Client: The target is the Activator of Hsp90 ATPase homologue 1/2-like C-terminal domain-containing protein from Pseudomonadota: MNVMMKPAGSELILTRDLRAPRERVFAAWTHVEQASAWWVPRDFAPLSCEMDVRPGGAWRRRMRAPDGAVILKHGVYREVVAPERLVFTYITENAAGIVDPETLVSLSFVDLGGGRTRLTLWHSRFETESSRDDHRGGWAGCLERFASFIETD

The starting nanobody, numbered sequentially, is: QVQLQESGGGLVQAGGSLRLSCAASGRTPSIFAMGWFRKAPGKEREFVAAIIWIEDSTYYADSVKGRFAFSRDNAKNTVYLQMNSLKPEDTAVYYCVAQRAPAEDGDSEEDYDYWGQGTQVTVSS

Computed backbone of the complex, before any changes:
């Protein structure tokens, strides 16, 4: 946990060291064909993925939860600094059309040398600890799939 | 590839104020956060304050909270530390620091990739 003074439960951080060059790791987050292959929580089924990867561009992902509900996740890119940083807003809309408060995701891609990359995901602006914890679980599953995807030739 | 240049240190009486500046140059879009550490004689380096670039959020060590105010000027890639109500125990070399990515412990010196050369602040009784 970061000792900086932010409200309890307002953010999460996940870090993965990957055996892939930074440019390849960044491309897997920014090319729709690649993102479609890994970016889904465990036991969810991907339905669609649209990405306009530029500042101000929109992204959308539709997925089916294990109980059959269709979930829409969407947002707007704020920063696209290849191959170092990707920042986008993050909103979840449930099957009934209820829209959660907007949150913010920042990805940092640090070159470790030797064809390796440290990916750090920072997801902030959660209103509740419950929402933050749910997203931590979902991201952990996504990032395990991501590691398998990126580290397979 | 980020260079940090501090200024604003000096000698001041207890109760007085100083404003430190740190200008960043080079590949500054890669900066996630900037901050300050300090090293007092006989003590280890300690975290003072940081600002998260993308959130424009500021954080302080308990020992300076309420007395120090951190701010930035995006156009100049510069951060400022306004130090008020200074005490003799604030005497230290103050280092500007920057990190490229968030870390689990934002108050550890290991989490900062770039360090300035330091500027001396001396607070006399």

Consultant: Every structure and outcome here is a computed prediction, not a laboratory measurement.

Client: What is the expected affinity change for I52F/E104T/G106A, in the binder's CDR2 and CDR3? The starting design, our first template, has no reliable pose to show their contacts.

Consultant: A predicted decrease. This variant has no reliable pose either, so the cause is unclear.

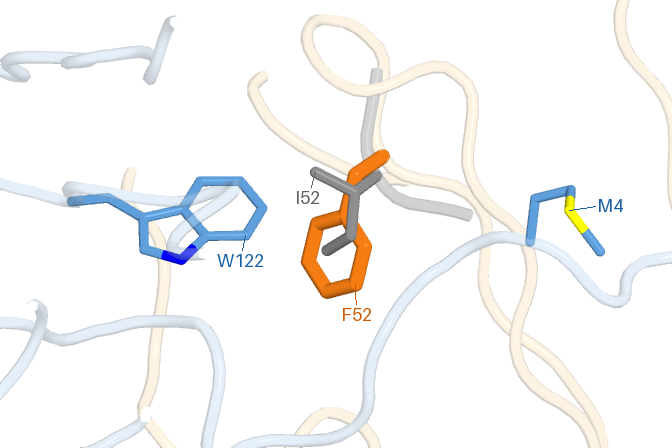
I52F near target Met4 and Trp122, with old side chains gray, new ones orange and target residues blue. Throughout, dashed lines are the polar contacts of just the one model drawn; the text follows the consensus of the predictions, so the two can differ.

Client: Would F32L/D107G, in CDR1 and CDR3, hurt the binder's grip?

Consultant: Yes, it should weaken binding. It removes an aromatic ring and a charge, but without a dependable pose neither can be blamed.

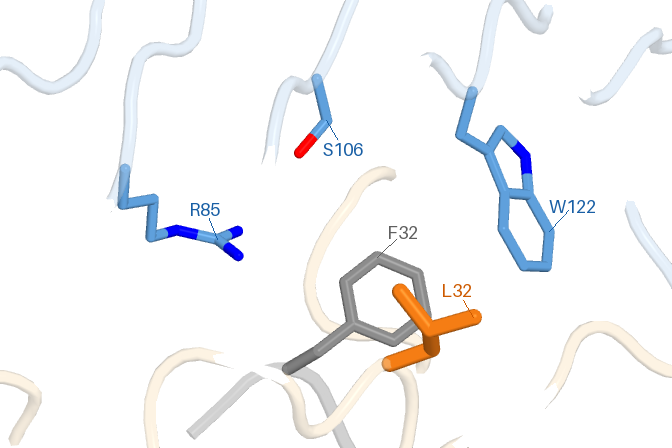
F32L near target Arg85, Ser106 and Trp122.

Client: What's the verdict on P29E, which replaces a rigid CDR1 proline with an acid?

Consultant: Unfavourable, with weaker predicted binding. The docking remains too uncertain to explain it.

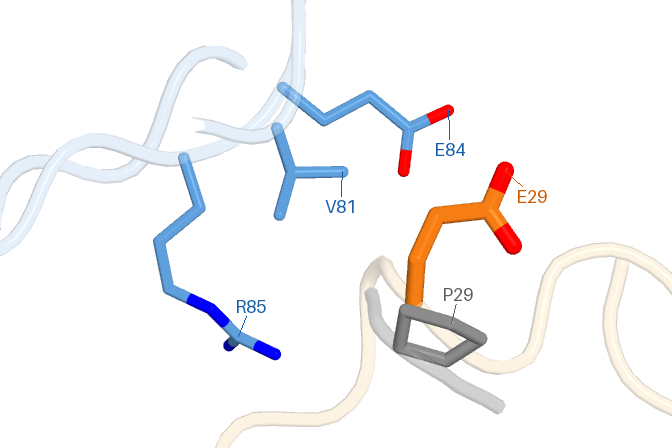
P29E near target Val81, Glu84 and Arg85.

Client: Is D107S, in CDR3, an upgrade over the template?

Consultant: No, it's predicted to be a sideways move. Removing this charge leaves the pose unresolved.

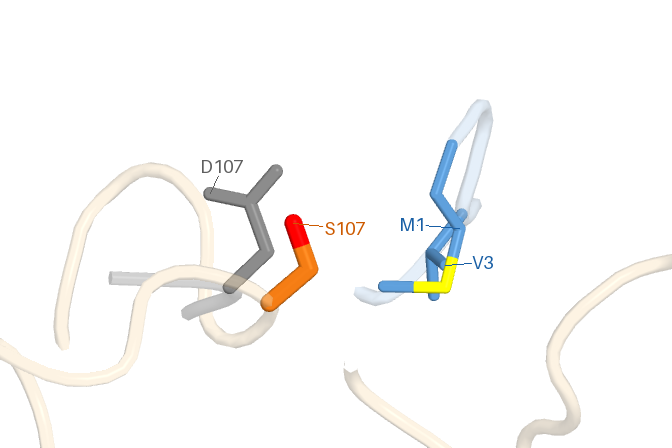
D107S near target Met1 and Val3.

Client: Good or bad for binding: I54V/Q99M/G106S, across CDR2 and CDR3?

Consultant: Neither, by prediction. No convincing pose emerges, and the starting design stays the template.

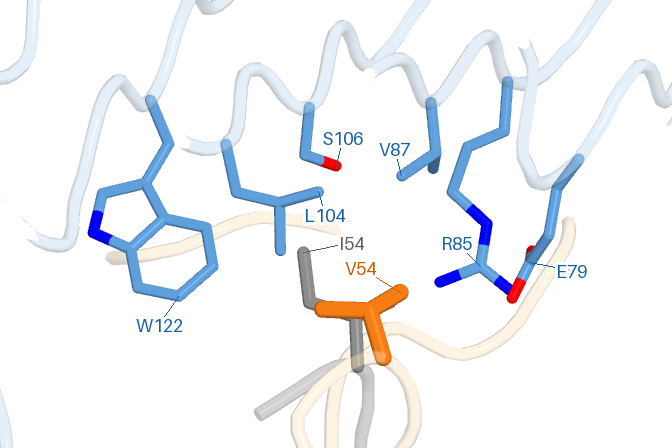
I54V near target Arg85, Val87, Leu104 and Trp122.

Client: Is S30N/E55Q, in CDR1 and CDR2, a favourable change?

Consultant: No, it's predicted to be unfavourable, again without trustworthy contacts to say why.

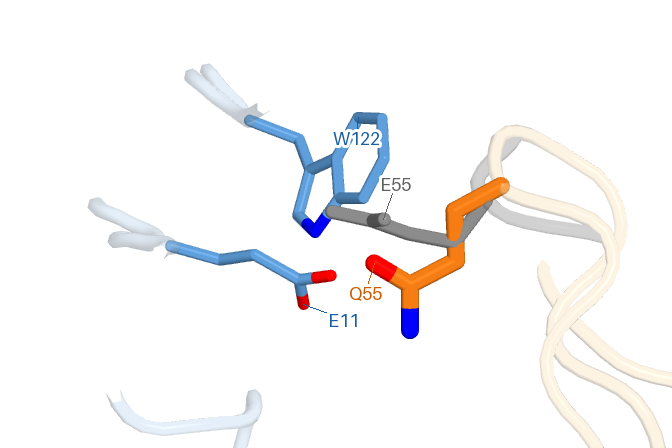
E55Q near target Glu11 and Trp122, with the old binder laid onto the new pose.

Client: How is affinity expected to change with G106R, which puts a long, positive side chain into CDR3?

Consultant: An increase is predicted, and this becomes the template. A credible pose appears, with binder Arg106 forming a salt bridge to Glu11 on a target strand. That pairing may help locate the loop.

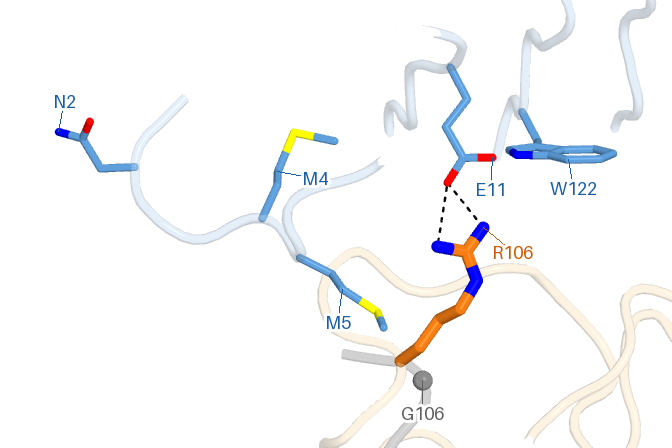
G106R near target Met4, Met5, Glu11 and Trp122.

Client: Would I52L/A101P/A103G hurt binding? Binder Ile52 rests on target Trp122, Ala101 grazes target Ser108, Val110 and Thr120, and Ala103 brushes target Ile13.

Consultant: Yes, predicted binding is far weaker, and no reliable pose remains. Leucine may fit the tryptophan differently, or proline may distort CDR3, but the swaps aren't separated here.

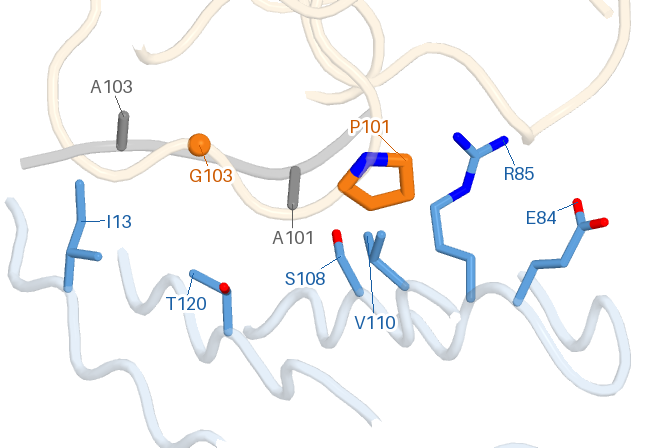
A101P/A103G near target Ile13, Ser108, Val110 and Thr120, with the variant laid onto the earlier pose.

Client: What's the verdict on E55D/D105N/D107Y? Binder Glu55 lies against target Trp122, hydrogen-bonds to Ser124 and forms a salt bridge with Arg125. The two CDR3 aspartates have no lasting contacts.

Consultant: Favourable: predicted binding improves, and all three enter the template. Binder Tyr107 packs against target Met5, Asn105 stays free, and the shorter Asp55 only skims target Lys6, Leu104, Trp122 and Arg125. An aromatic ring suits methionine's greasy side chain and may outweigh the lost bonds, though the credit is shared.

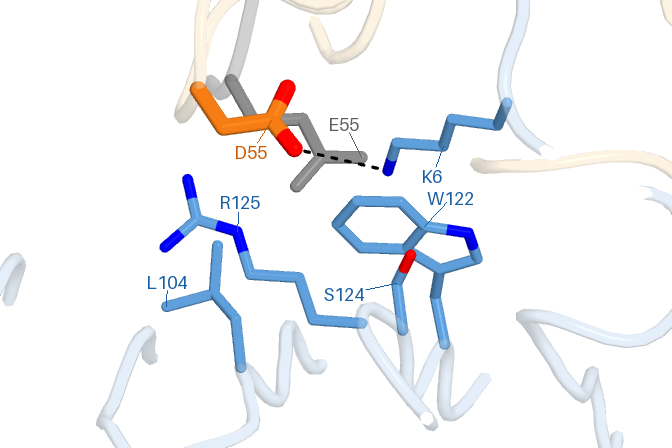
E55D near target Lys6, Leu104, Trp122, Ser124 and Arg125.

Client: Is Y112L an upgrade? Binder Tyr112, in CDR3, has no persistent target contact.

Consultant: No, a predicted downgrade. The leucine makes none either. The pose moves, pairing binder Arg27 with target Glu84 and binder Phe47 with target Met4, but those gains don't explain the decline.

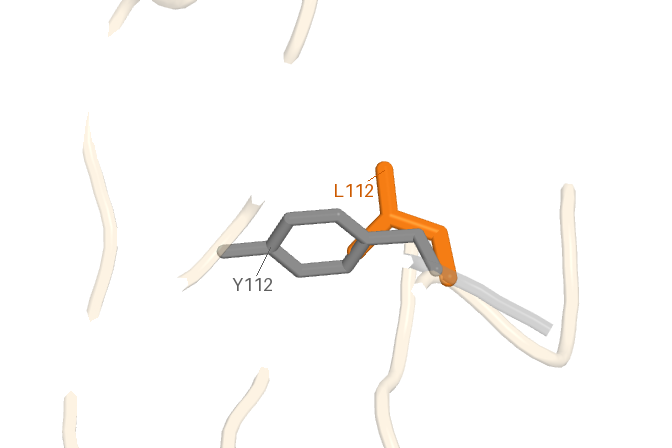
Y112L, with no target residue close enough to draw.

Client: Good or bad: S30N/I31W/Y59S? Binder Ser30 brushes target Glu84 and Arg85, Ile31 makes a backbone hydrogen bond with that arginine, and Tyr59 leans on target Lys6.

Consultant: Very bad, by prediction, and the pose becomes unreliable. Tryptophan might crowd the CDR1 backbone away from the target, while serine cannot supply tyrosine's packing surface.

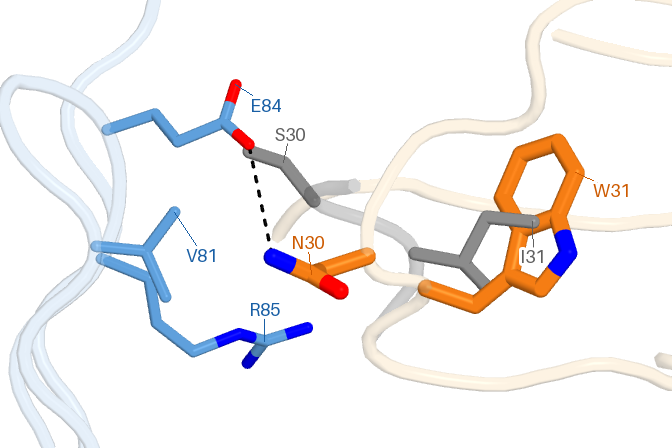
S30N/I31W near target Val81, Glu84 and Arg85.

Client: Is S30N/Y59Q favourable, starting from those same Ser30 and Tyr59 contacts?

Consultant: No, unfavourable in the prediction. Binder Asn30 settles against target Glu84, but Gln59 only grazes target Pro7. Losing the ring is a plausible cost, although both variants lacking it also carry S30N.

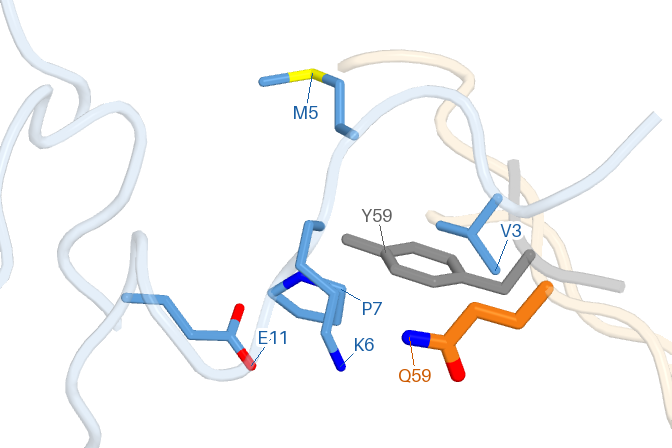
Y59Q near target Met5, Lys6, Pro7 and Glu11.

Client: What affinity change is expected for I54Y/E104L? Binder Ile54 nestles against target Val87, Leu104 and Trp122, while binder Glu104 lightly touches target Ile13.

Consultant: A large predicted decrease, with no dependable pose. Tyrosine may be too bulky for that hydrophobic strand surface, though replacing the glutamate could also matter.

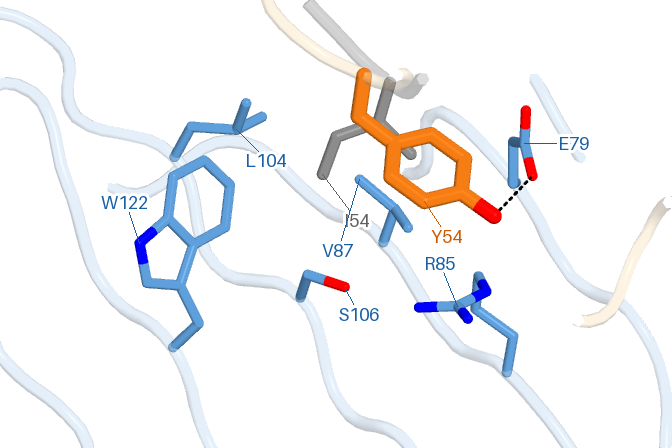
I54Y near target Val87, Leu104, Ser106 and Trp122.

Client: Would W53L/E110D hurt the grip? Neither residue, in CDR2 and CDR3 respectively, keeps contact with the target.

Consultant: No, it should improve it, and both swaps join the template. The replacements make no steady contacts either. Elsewhere, binder Ile54 gains packing against target Arg85, and binder Arg27 forms a salt bridge with target Glu84 while approaching the like-charged Arg22. The benefit is probably indirect, perhaps through loop shape.

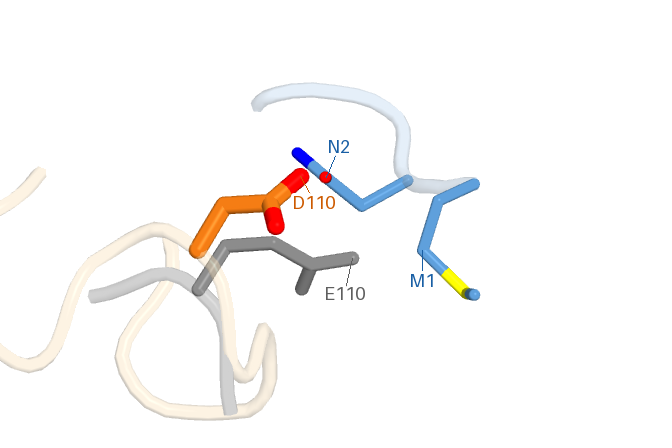
E110D near target Met1 and Asn2.

Client: What's the verdict on I52Q/D55G/N105L? In this template, binder Ile52 sits on target Trp122, Asp55 has a salt bridge to target Arg125, and Asn105 packs against target Met4.

Consultant: Strongly unfavourable, with much weaker predicted binding and no credible pose. Putting a polar group beside the tryptophan and removing a charge pair could both contribute, as could the CDR3 swap.

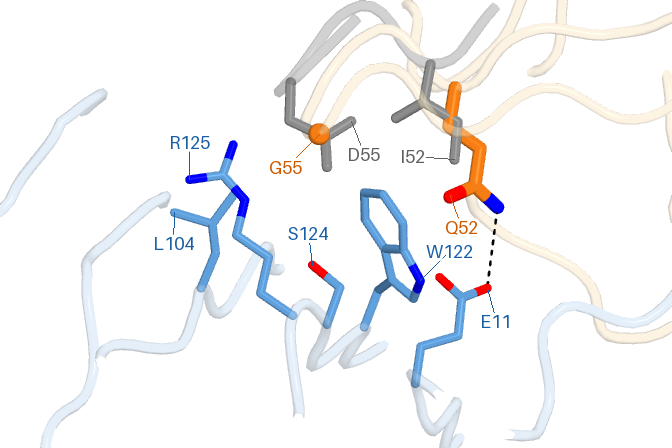
D55G/I52Q near target Leu104, Trp122, Ser124 and Arg125.

Client: Is A103G by itself an upgrade? Binder Ala103 just brushes target Ile13.

Consultant: Yes, a predicted upgrade, and the new template. Glycine keeps that faint contact, while the pose adjusts and binder Asp55 packs against target Leu104. Extra backbone freedom may help CDR3 settle. That points to I52L or A101P in the earlier triple swap, although the template differed.

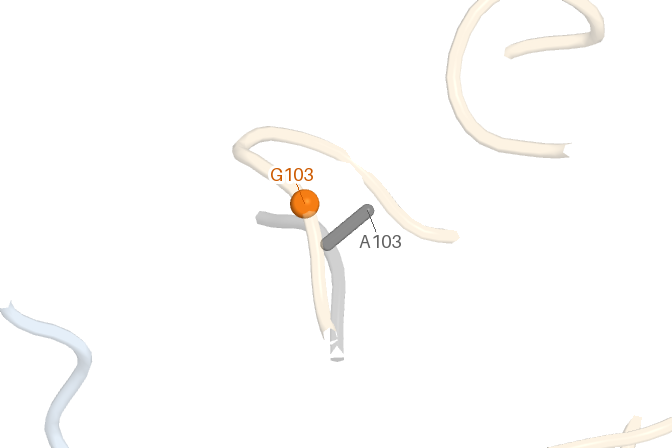
A103G, with no target residue near enough to show.

Client: Good or bad: P29S/Q99M/Y112L? Binder Pro29 has a backbone hydrogen bond with target Arg85, while Gln99 and Tyr112 make no regular contact.

Consultant: Good, by prediction, and all three are kept. Binder Ser29 retains the backbone bond and adds a hydrogen bond to target Glu84. Binder Leu112 packs against target Met4, which Met99 grazes. As the pose shifts, framework Phe37 and Phe47 also reach that methionine, and Phe47 meets target Met5.

Binder Asp55 loses target Leu104, Pro102 loses target Trp122, and the Arg106 salt bridge to target Glu11 goes. A hydrophobic cradle for the target's N-terminal methionines may compensate. Since Y112L alone did worse on an earlier template, its value seems to depend on its surroundings.

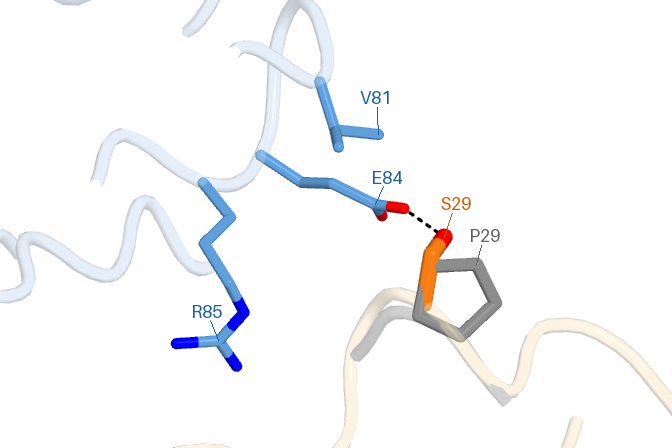
P29S near target Val81, Glu84 and Arg85.

Client: Which design is best overall?

Consultant: That last variant, with a confidently modelled interface and far better predicted binding than the start. It carries P29S/W53L/E55D/Q99M/A103G/D105N/G106R/D107Y/E110D/Y112L: QVQLQESGGGLVQAGGSLRLSCAASGRTSSIFAMGWFRKAPGKEREFVAAIILIDDSTYYADSVKGRFAFSRDNAKNTVYLQMNSLKPEDTAVYYCVAMRAPGENRYSEDDLDYWGQGTQVTVSS

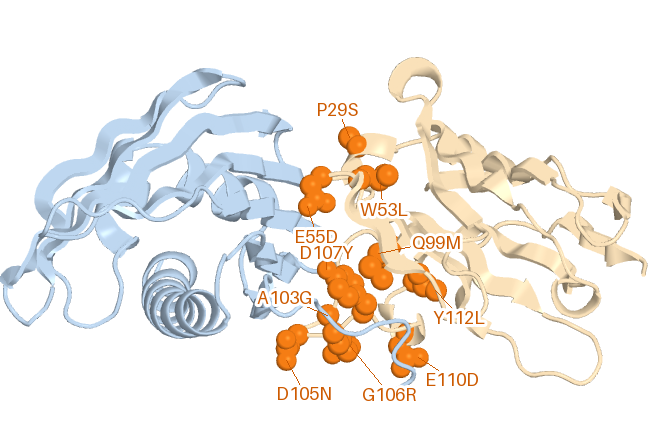
The final complex, with the target pale blue, the binder pale orange and side chains that differ from the start as orange spheres.

Client: What does this target want from a binder?

Consultant: The predictions favour hydrophobic cover in two places. On the target's strands, binder Phe32, Ile52 and Ile54 meet Trp122, with Ile54 also covering Val87 and Leu104. At the target's N-terminus, binder Phe37, Phe47 and Leu112 surround Met4. Tyrosines at binder positions 59 and 107 both pack against target Met5 and hydrogen-bond to target Glu11.

Polar contacts complete the fit. The backbone of binder residues 29 to 31 bonds with target Arg85, and Ser29 offers a hydroxyl to target Glu84. In CDR3, Asn105, Tyr107 and Glu109 pair backbone to backbone with target Ile13, Met4 and Asn2 respectively. Glycine is favoured at binder position 103, and arginine helps at 106, though its salt bridge doesn't last.

The predictions argue against an acid at binder position 29. More tentatively, because these swaps came in groups, they discourage large aromatics at 31 or 54, proline at 101, and replacing Ile52 or Tyr59.